Mutating a minibinder against a DUF1854 domain-containing protein

The target was a DUF1854 domain-containing protein from Verrucomicrobiota.

Target sequence: MSTTPPPDISFEQDALGRLILIAPGGTRHVNVHPAKMFPLTEKDHWISIQSENSREILCVEDPQTLPEPSRSLLLGALARRDFVPIIQVIHRIVRMADGHQWHVTTDRGDTTFEVETDESIQNLGHGRLVIVDRRNTRYLIPSVPSLDRVSKRKLEHYY

Starting binder sequence: SFLKKMEEVAELLKNDKEGREEMLKWLDSAEGQMTVYEYKDNPEAKKEYEEQLKKIKEKILKKQ

Modelled complex:
Amino acid sequence: MSTTPPPDISFEQDALGRLILIAPGGTRHVNVHPAKMFPLTEKDHWISIQSENSREILCVEDPQTLPEPSRSLLLGALARRDFVPIIQVIHRIVRMADGHQWHVTTDRGDTTFEVETDESIQNLGHGRLVIVDRRNTRYLIPSVPSLDRVSKRKLEHYY
Amino acid sequence: SFLKKMEEVAELLKNDKEGREEMLKWLDSAEGQMTVYEYKDNPEAKKEYEEQLKKIKEKILKKQ
Repeated sequence: MSTTPPPDISFEQDALGRLILIAPGGTRHVNVHPAKMFPLTEKDHWISIQSENSREILCVEDPQTLPEPSRSLLLGALARRDFVPIIQVIHRIVRMADGHQWHVTTDRGDTTFEVETDESIQNLGHGRLVIVDRRNTRYLIPSVPSLDRVSKRKLEHYY
Repeated sequence: SFLKKMEEVAELLKNDKEGREEMLKWLDSAEGQMTVYEYKDNPEAKKEYEEQLKKIKEKILKKQ
């Protein structure tokens, strides 16, 4: 016989789409954030379940041991958390009273976002930039030199 | 060689919640995000990630 009891945890999703962890003992943690500890591996092992204040509640070694719907809810939330858009084209950066608004094409489609301060544009050296919008979404520019001329010119005014 | 380094750190992290939280804090930072994205194609990103693994390993071992 090769039965291993699953961990006594489960996941739910609320009406706002937020992930909820039901921990051992029944304690309910609202709006938890799954994070893969080893993103360079293909397996979804060692998933930290973090509270809203970024403290780990528990770690799931292997989501495949979870019954449905918990397995699908966790893996779906994890896939959404690994989304970091890559900026390919900058169409416009429009000055606003409290920051600037970017209109870009990313590898995930066209999007518009707002940046509050110049410090939200982080220069990592060697032509690499990370932009953090007002909602704390990160956008990557892995190579400024690889951008088209117009995009590079628009970017020169903001970093 | 890289997978061995990562598995060694994973084994240490199994029982070190603070280490897991520190690693995830770095992975969630701008530097961590770019490093993971570039790892396969950028030797400097590879060095940076391996250096981070070494820092975490050393911190865990100092507690022992």

All structures and binding effects were predicted from modelled interfaces, and none was measured.

1. With K14R, D28Q and Q33M in place, the binder was predicted to far outbind the starting design. Arg14 kept lysine's contact with target Trp46 and added a salt bridge to Glu61. Gln28 traded a backbone hydrogen bond with target Arg138 for a hydrogen bond to Gln50, while Met33 settled against Arg138, which glutamine had only grazed. Any of these could have helped, and the design became the current lead.

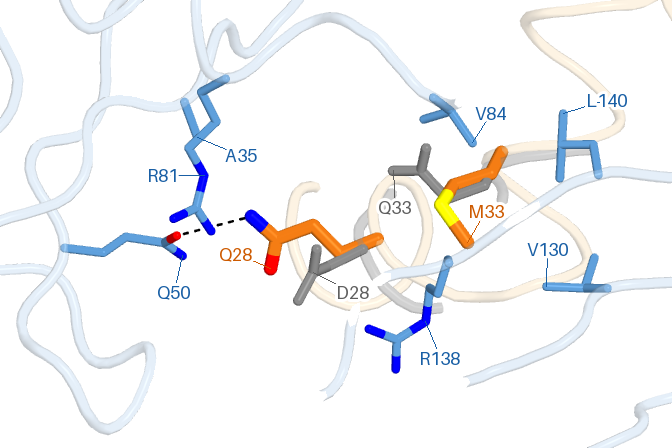
D28Q and Q33M near target Gln50 and Arg138, with old side chains gray, new ones orange and target residues blue. Only one of the repeated predictions is pictured each time, with dashes for its possible hydrogen bonds; the discussion ignores those that don't recur across predictions.

2. For the M6D, E31F, Y39L design, predicted affinity fell far below the current lead's. Asp6 retained target Phe38 but lost Thr41, Phe31 hardly reached the target, and Leu39 took over tyrosine's contact with Leu40. The binder's third helix also lost packing on target Pro39, Val130 and Pro142, possibly the greater cost.

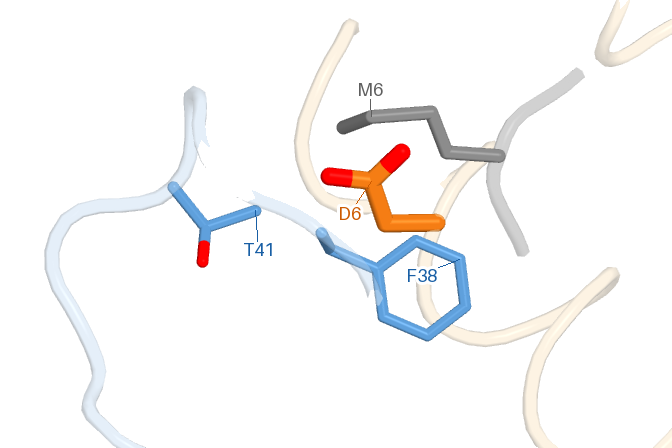
M6D beside target Phe38 and Thr41.

3. R14K, E21L and E31D together brought a large predicted loss in binding. Lys14 gave up the salt bridge to target Glu61, and Leu21 could not replace glutamate's hydrogen bond to the target's Glu56 backbone. Position 31 stayed marginal, so the lost polar contacts seemed the likelier cause.

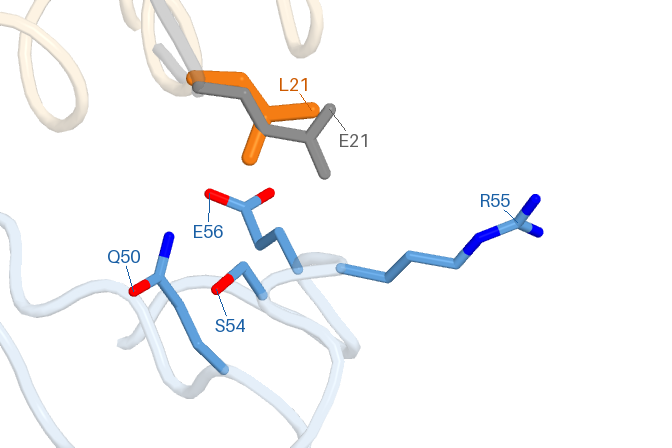
E21L beside target Arg55 and Glu56.

4. R20Q with E21A was strongly unfavorable for predicted binding. In the current lead, Arg20 formed a salt bridge with target Glu56 and Glu21 bonded to its backbone. The design could not be placed reliably on the target, perhaps because both holds on that loop were removed.

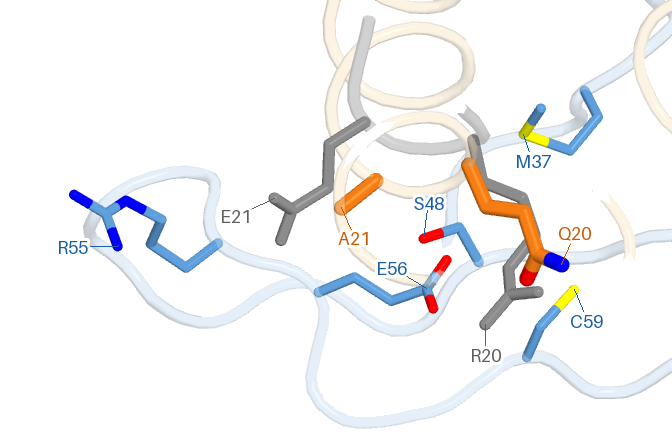
R20Q and E21A near target Glu56, overlaid on the earlier design's pose.

5. What L24I and Q28L did to modelled binding was weaken it. Ile24 preserved the packing on target Ala35 and Met37 and added Ser48. Nonpolar Leu28 lost the hydrogen bond to target Gln50, which plausibly outweighed that addition.

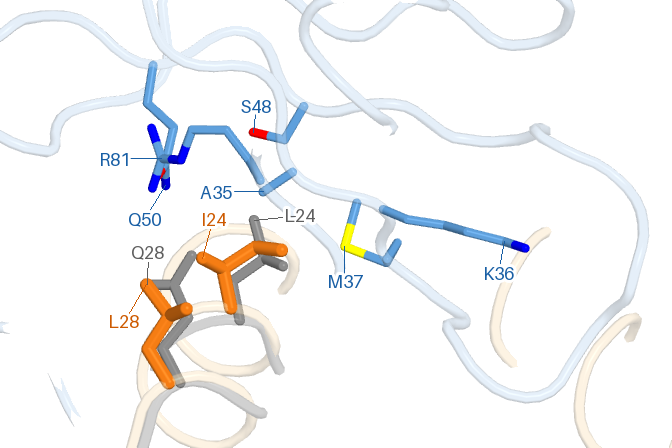
L24I and Q28L near target Ala35, Met37 and Gln50.

6. After R20Y and V36T, predicted binding went down sharply. Tyrosine removed the charge paired with target Glu56, and threonine put a hydroxyl where Val36 had met the target's nonpolar Pro39 and Leu40. No dependable complex emerged, so the new contacts were unknown.

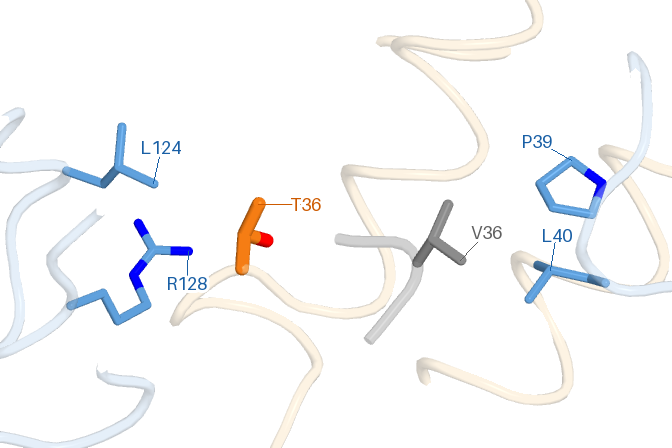
V36T near target Pro39 and Leu40, overlaid on the earlier design's pose.

7. With M6E and A45S in place, the binder was predicted to outbind the current lead, and it took over that role. Glu6, in the first helix, kept methionine's contact with target Phe38 but lost Thr41. Position 45 made no lasting target contact before or after. The contacts did not explain the gain.

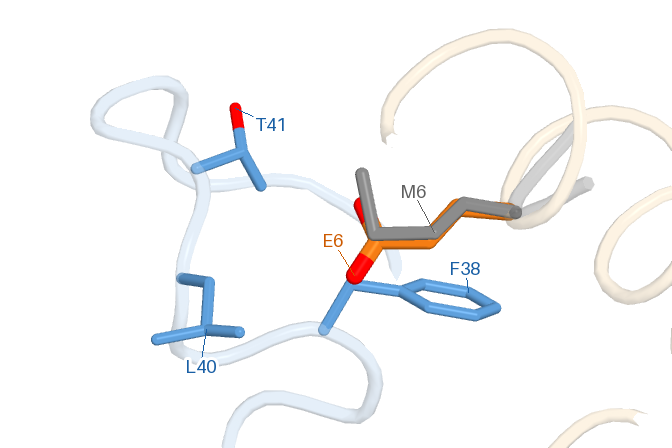
M6E beside target Phe38 and Thr41.

8. For the R20K, M34D design, computed affinity dropped steeply, and its placement on the target was uncertain. Lysine kept the charge at position 20 but lacked arginine's reach. Met34 had lain against target Leu124, Arg128, Leu140 and Pro142, a largely nonpolar patch probably ill suited to a short, charged aspartate.

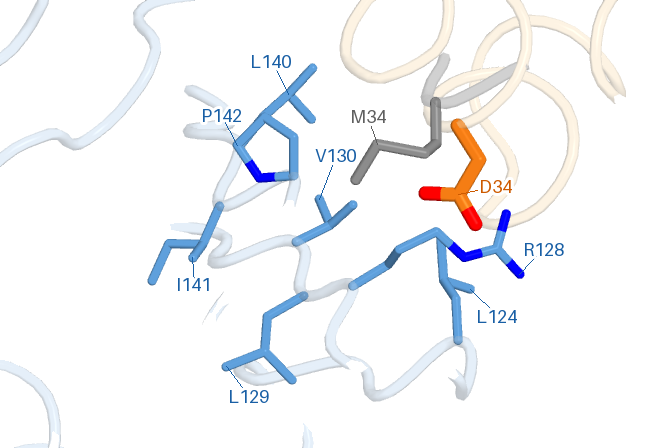
M34D near target Leu124, Leu140 and Pro142, overlaid on the earlier design's pose.

9. E6K and L24F produced a large loss in predicted binding. Lys6 touched target Thr41 as well as Phe38, and Phe24 added target Lys36 and Ser48 to leucine's contacts. This broader contact did not account for the loss, though the reversed charge or the bulkier ring might have.

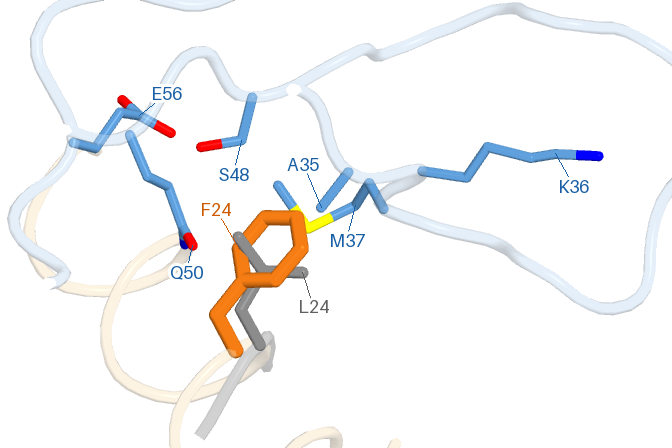
L24F beside target Ala35, Lys36, Met37 and Ser48.

10. S1M with M23W was favorable for predicted binding, and both were carried into the current lead. Trp23, in the second helix, still packed against target Met37 and now also hydrogen-bonded to its backbone, as an indole NH can. Met1 only skimmed target Leu40 and Thr41, making tryptophan the more plausible contributor, although binder Phe2 also gained a contact with target His45.

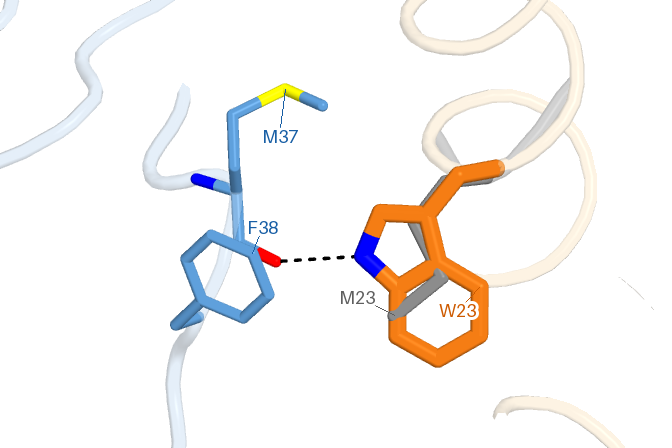
M23W beside target Met37 and Phe38.

11. R20S and V36Y were computed to weaken binding greatly. Ser20 still touched target Met37 but lost Cys59 and the Glu56 salt bridge. Tyr36 spread from target Pro39 onto Phe38 and Leu40, bonding to the Leu40 backbone, yet this apparently could not compensate.

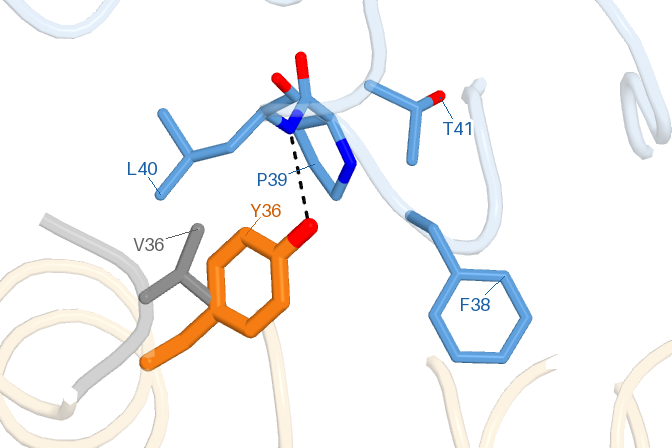
V36Y beside target Phe38, Pro39 and Leu40.

12. Following E11Q, R14A and R20Y, expected binding went far down. Position 11 had little target contact either way, but Ala14 lost both target Trp46 and Glu61. Tyr20 stayed against target Met37 and hydrogen-bonded to Ser48 and Glu56, seemingly too little to offset the loss of both arginine salt bridges.

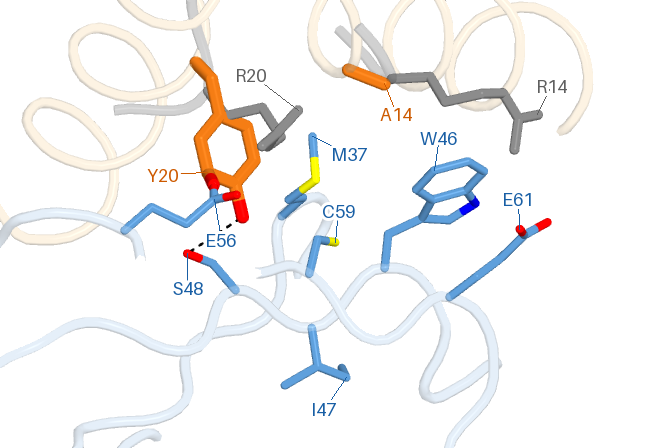
R20Y and R14A near target Trp46, Glu56 and Glu61.

13. With R14V and Y39F in place, the binder was predicted to underperform the current lead. Val14 still met target Trp46, and binder Phe39 rested on target Leu40 as tyrosine had. The missing salt bridge to target Glu61 was the likeliest explanation.

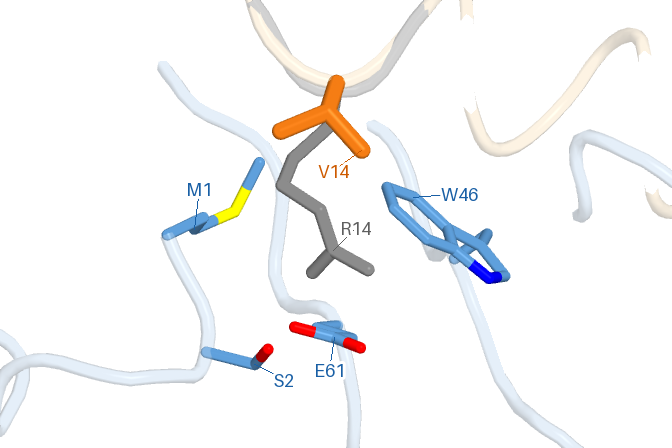
R14V beside target Trp46 and Glu61.

14. For the R14K, Y49Q design, modelled affinity fell markedly. Despite its charge, Lys14 held neither target Glu61 nor Trp46. Gln49, in the fourth helix, lost tyrosine's packing on target Leu40, and binder Phe2 slipped off target Phe38 and His45. These losses may have compounded.

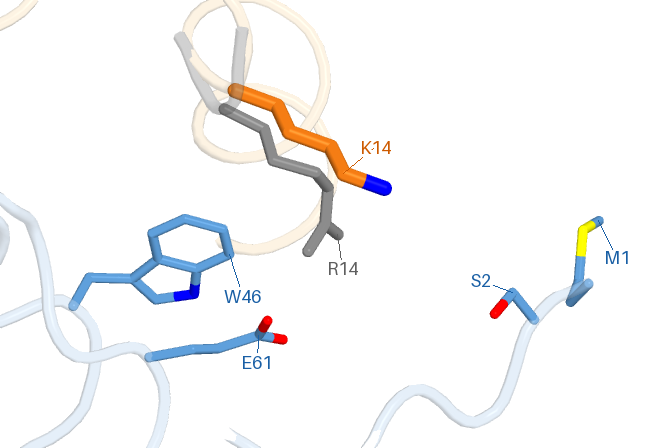
R14K near target Trp46 and Glu61.

15. A10L and V36R led to a predicted loss in binding. Leu10 touched target Phe38 and Trp46, as alanine had, while Arg36 kept target Pro39 and added Leu40 and a salt bridge to Asp82. Binder Phe2 lost target His45 and binder Arg20 lost Cys59, suggesting that the larger side chains shifted the fit.

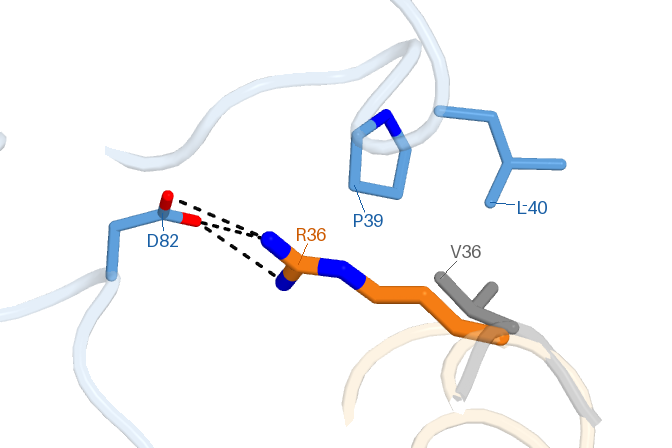
V36R beside target Pro39, Leu40 and Asp82.

16. The combination of A10L, M33I and M34G was unfavorable for computed binding. Leu10 again kept alanine's partners, and Ile33 touched target Val130 as well as Arg138. Gly34, with no side chain, gave up target Leu140 and Pro142 and scarcely reached Leu124 and Arg128, probably leaving that patch underfilled.

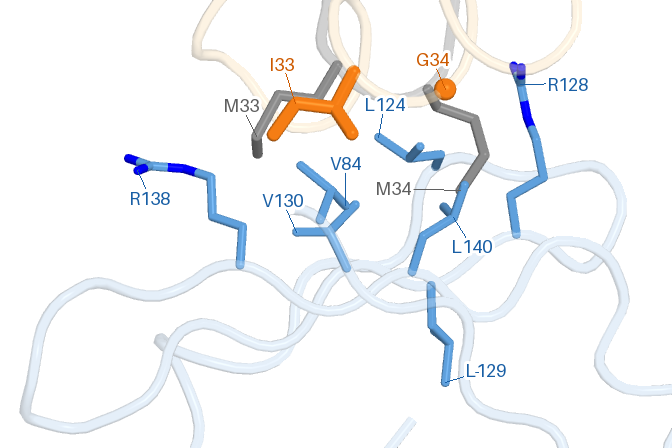
M34G and M33I near target Leu124, Val130, Arg138 and Leu140.

17. What F2A and Q28R did to predicted binding was weaken it severely. Ala2 lost the ring's packing on target Phe38 and His45. Arg28 preserved the hydrogen bond to target Gln50 but brought a positive charge near Arg81. Lost packing, repulsion or both could have been responsible.

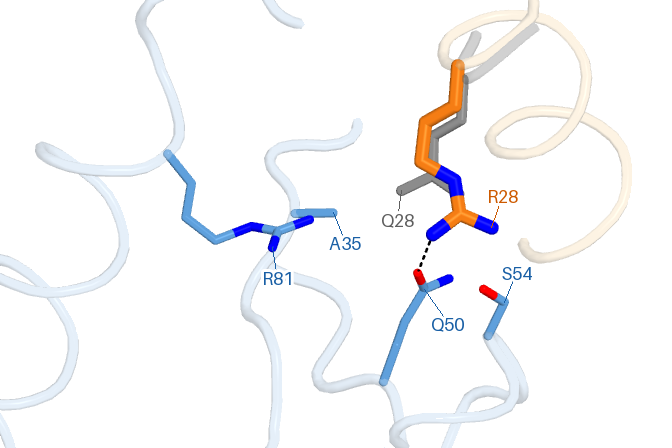
Q28R beside target Gln50 and Arg81.

18. With W23L, M34L and V36L, predicted binding went down substantially. Leu23 packed against target Met37 and Phe38 but could not make the backbone hydrogen bond, and branched Leu34 no longer reached target Leu140 or Pro142. Leu36 added a contact with target Leu40, apparently too little to make up the difference.

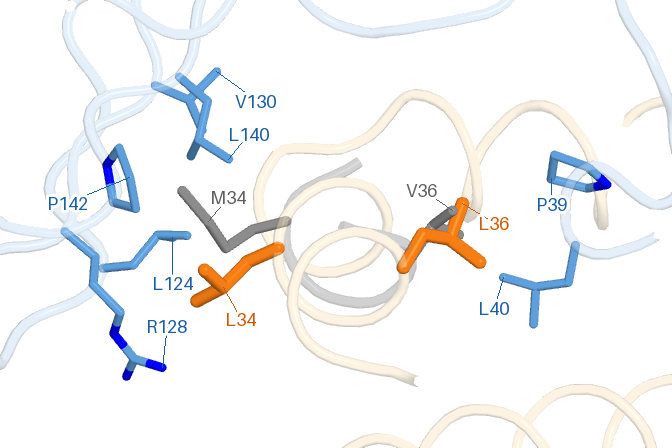
M34L and V36L near target Pro39, Leu40, Leu140 and Pro142.

Design 10 was the best overall, with a confidently modelled interface and far stronger predicted binding than the start. It carried S1M, M6E, K14R, M23W, D28Q, Q33M and A45S.

Final binder sequence: MFLKKEEEVAELLRNDKEGREEWLKWLQSAEGMMTVYEYKDNPESKKEYEEQLKKIKEKILKKQ

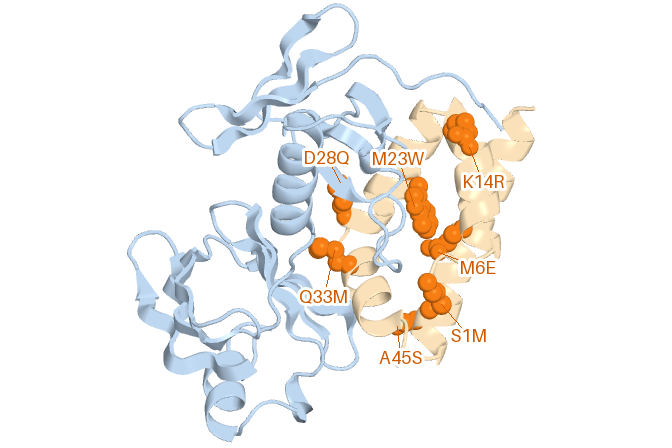
The final complex, with the target pale blue, the binder pale orange and side chains that differ from the start as orange spheres.

Because mutations always came in groups, each preference is an inference. The predictions favored nonpolar cover for the target's loop from Met37 to Leu40, supplied by binder Phe2, Ala10, Trp23, Leu24, Leu27, Val36, Tyr39 and Tyr49, with Trp23 also bonding to the loop's backbone. On the patch around target Leu140 and Pro142, they favored long, flexible Met34 alongside aromatic Tyr37.

Among polar contacts, they favored arginine at binder positions 14 and 20, paired with target Glu61 and Glu56; every design replacing either fared worse, even with lysine. They also favored Glu21 against the target's Glu56 backbone and neutral Gln28 at target Gln50.

The predictions argued against removing the ring at binder position 2, shortening Met34 or placing positive charge near target Arg81. Designs with larger side chains at positions 10, 24 or 36 gained contacts yet bound more weakly in the models, so added bulk was no substitute for the existing fit.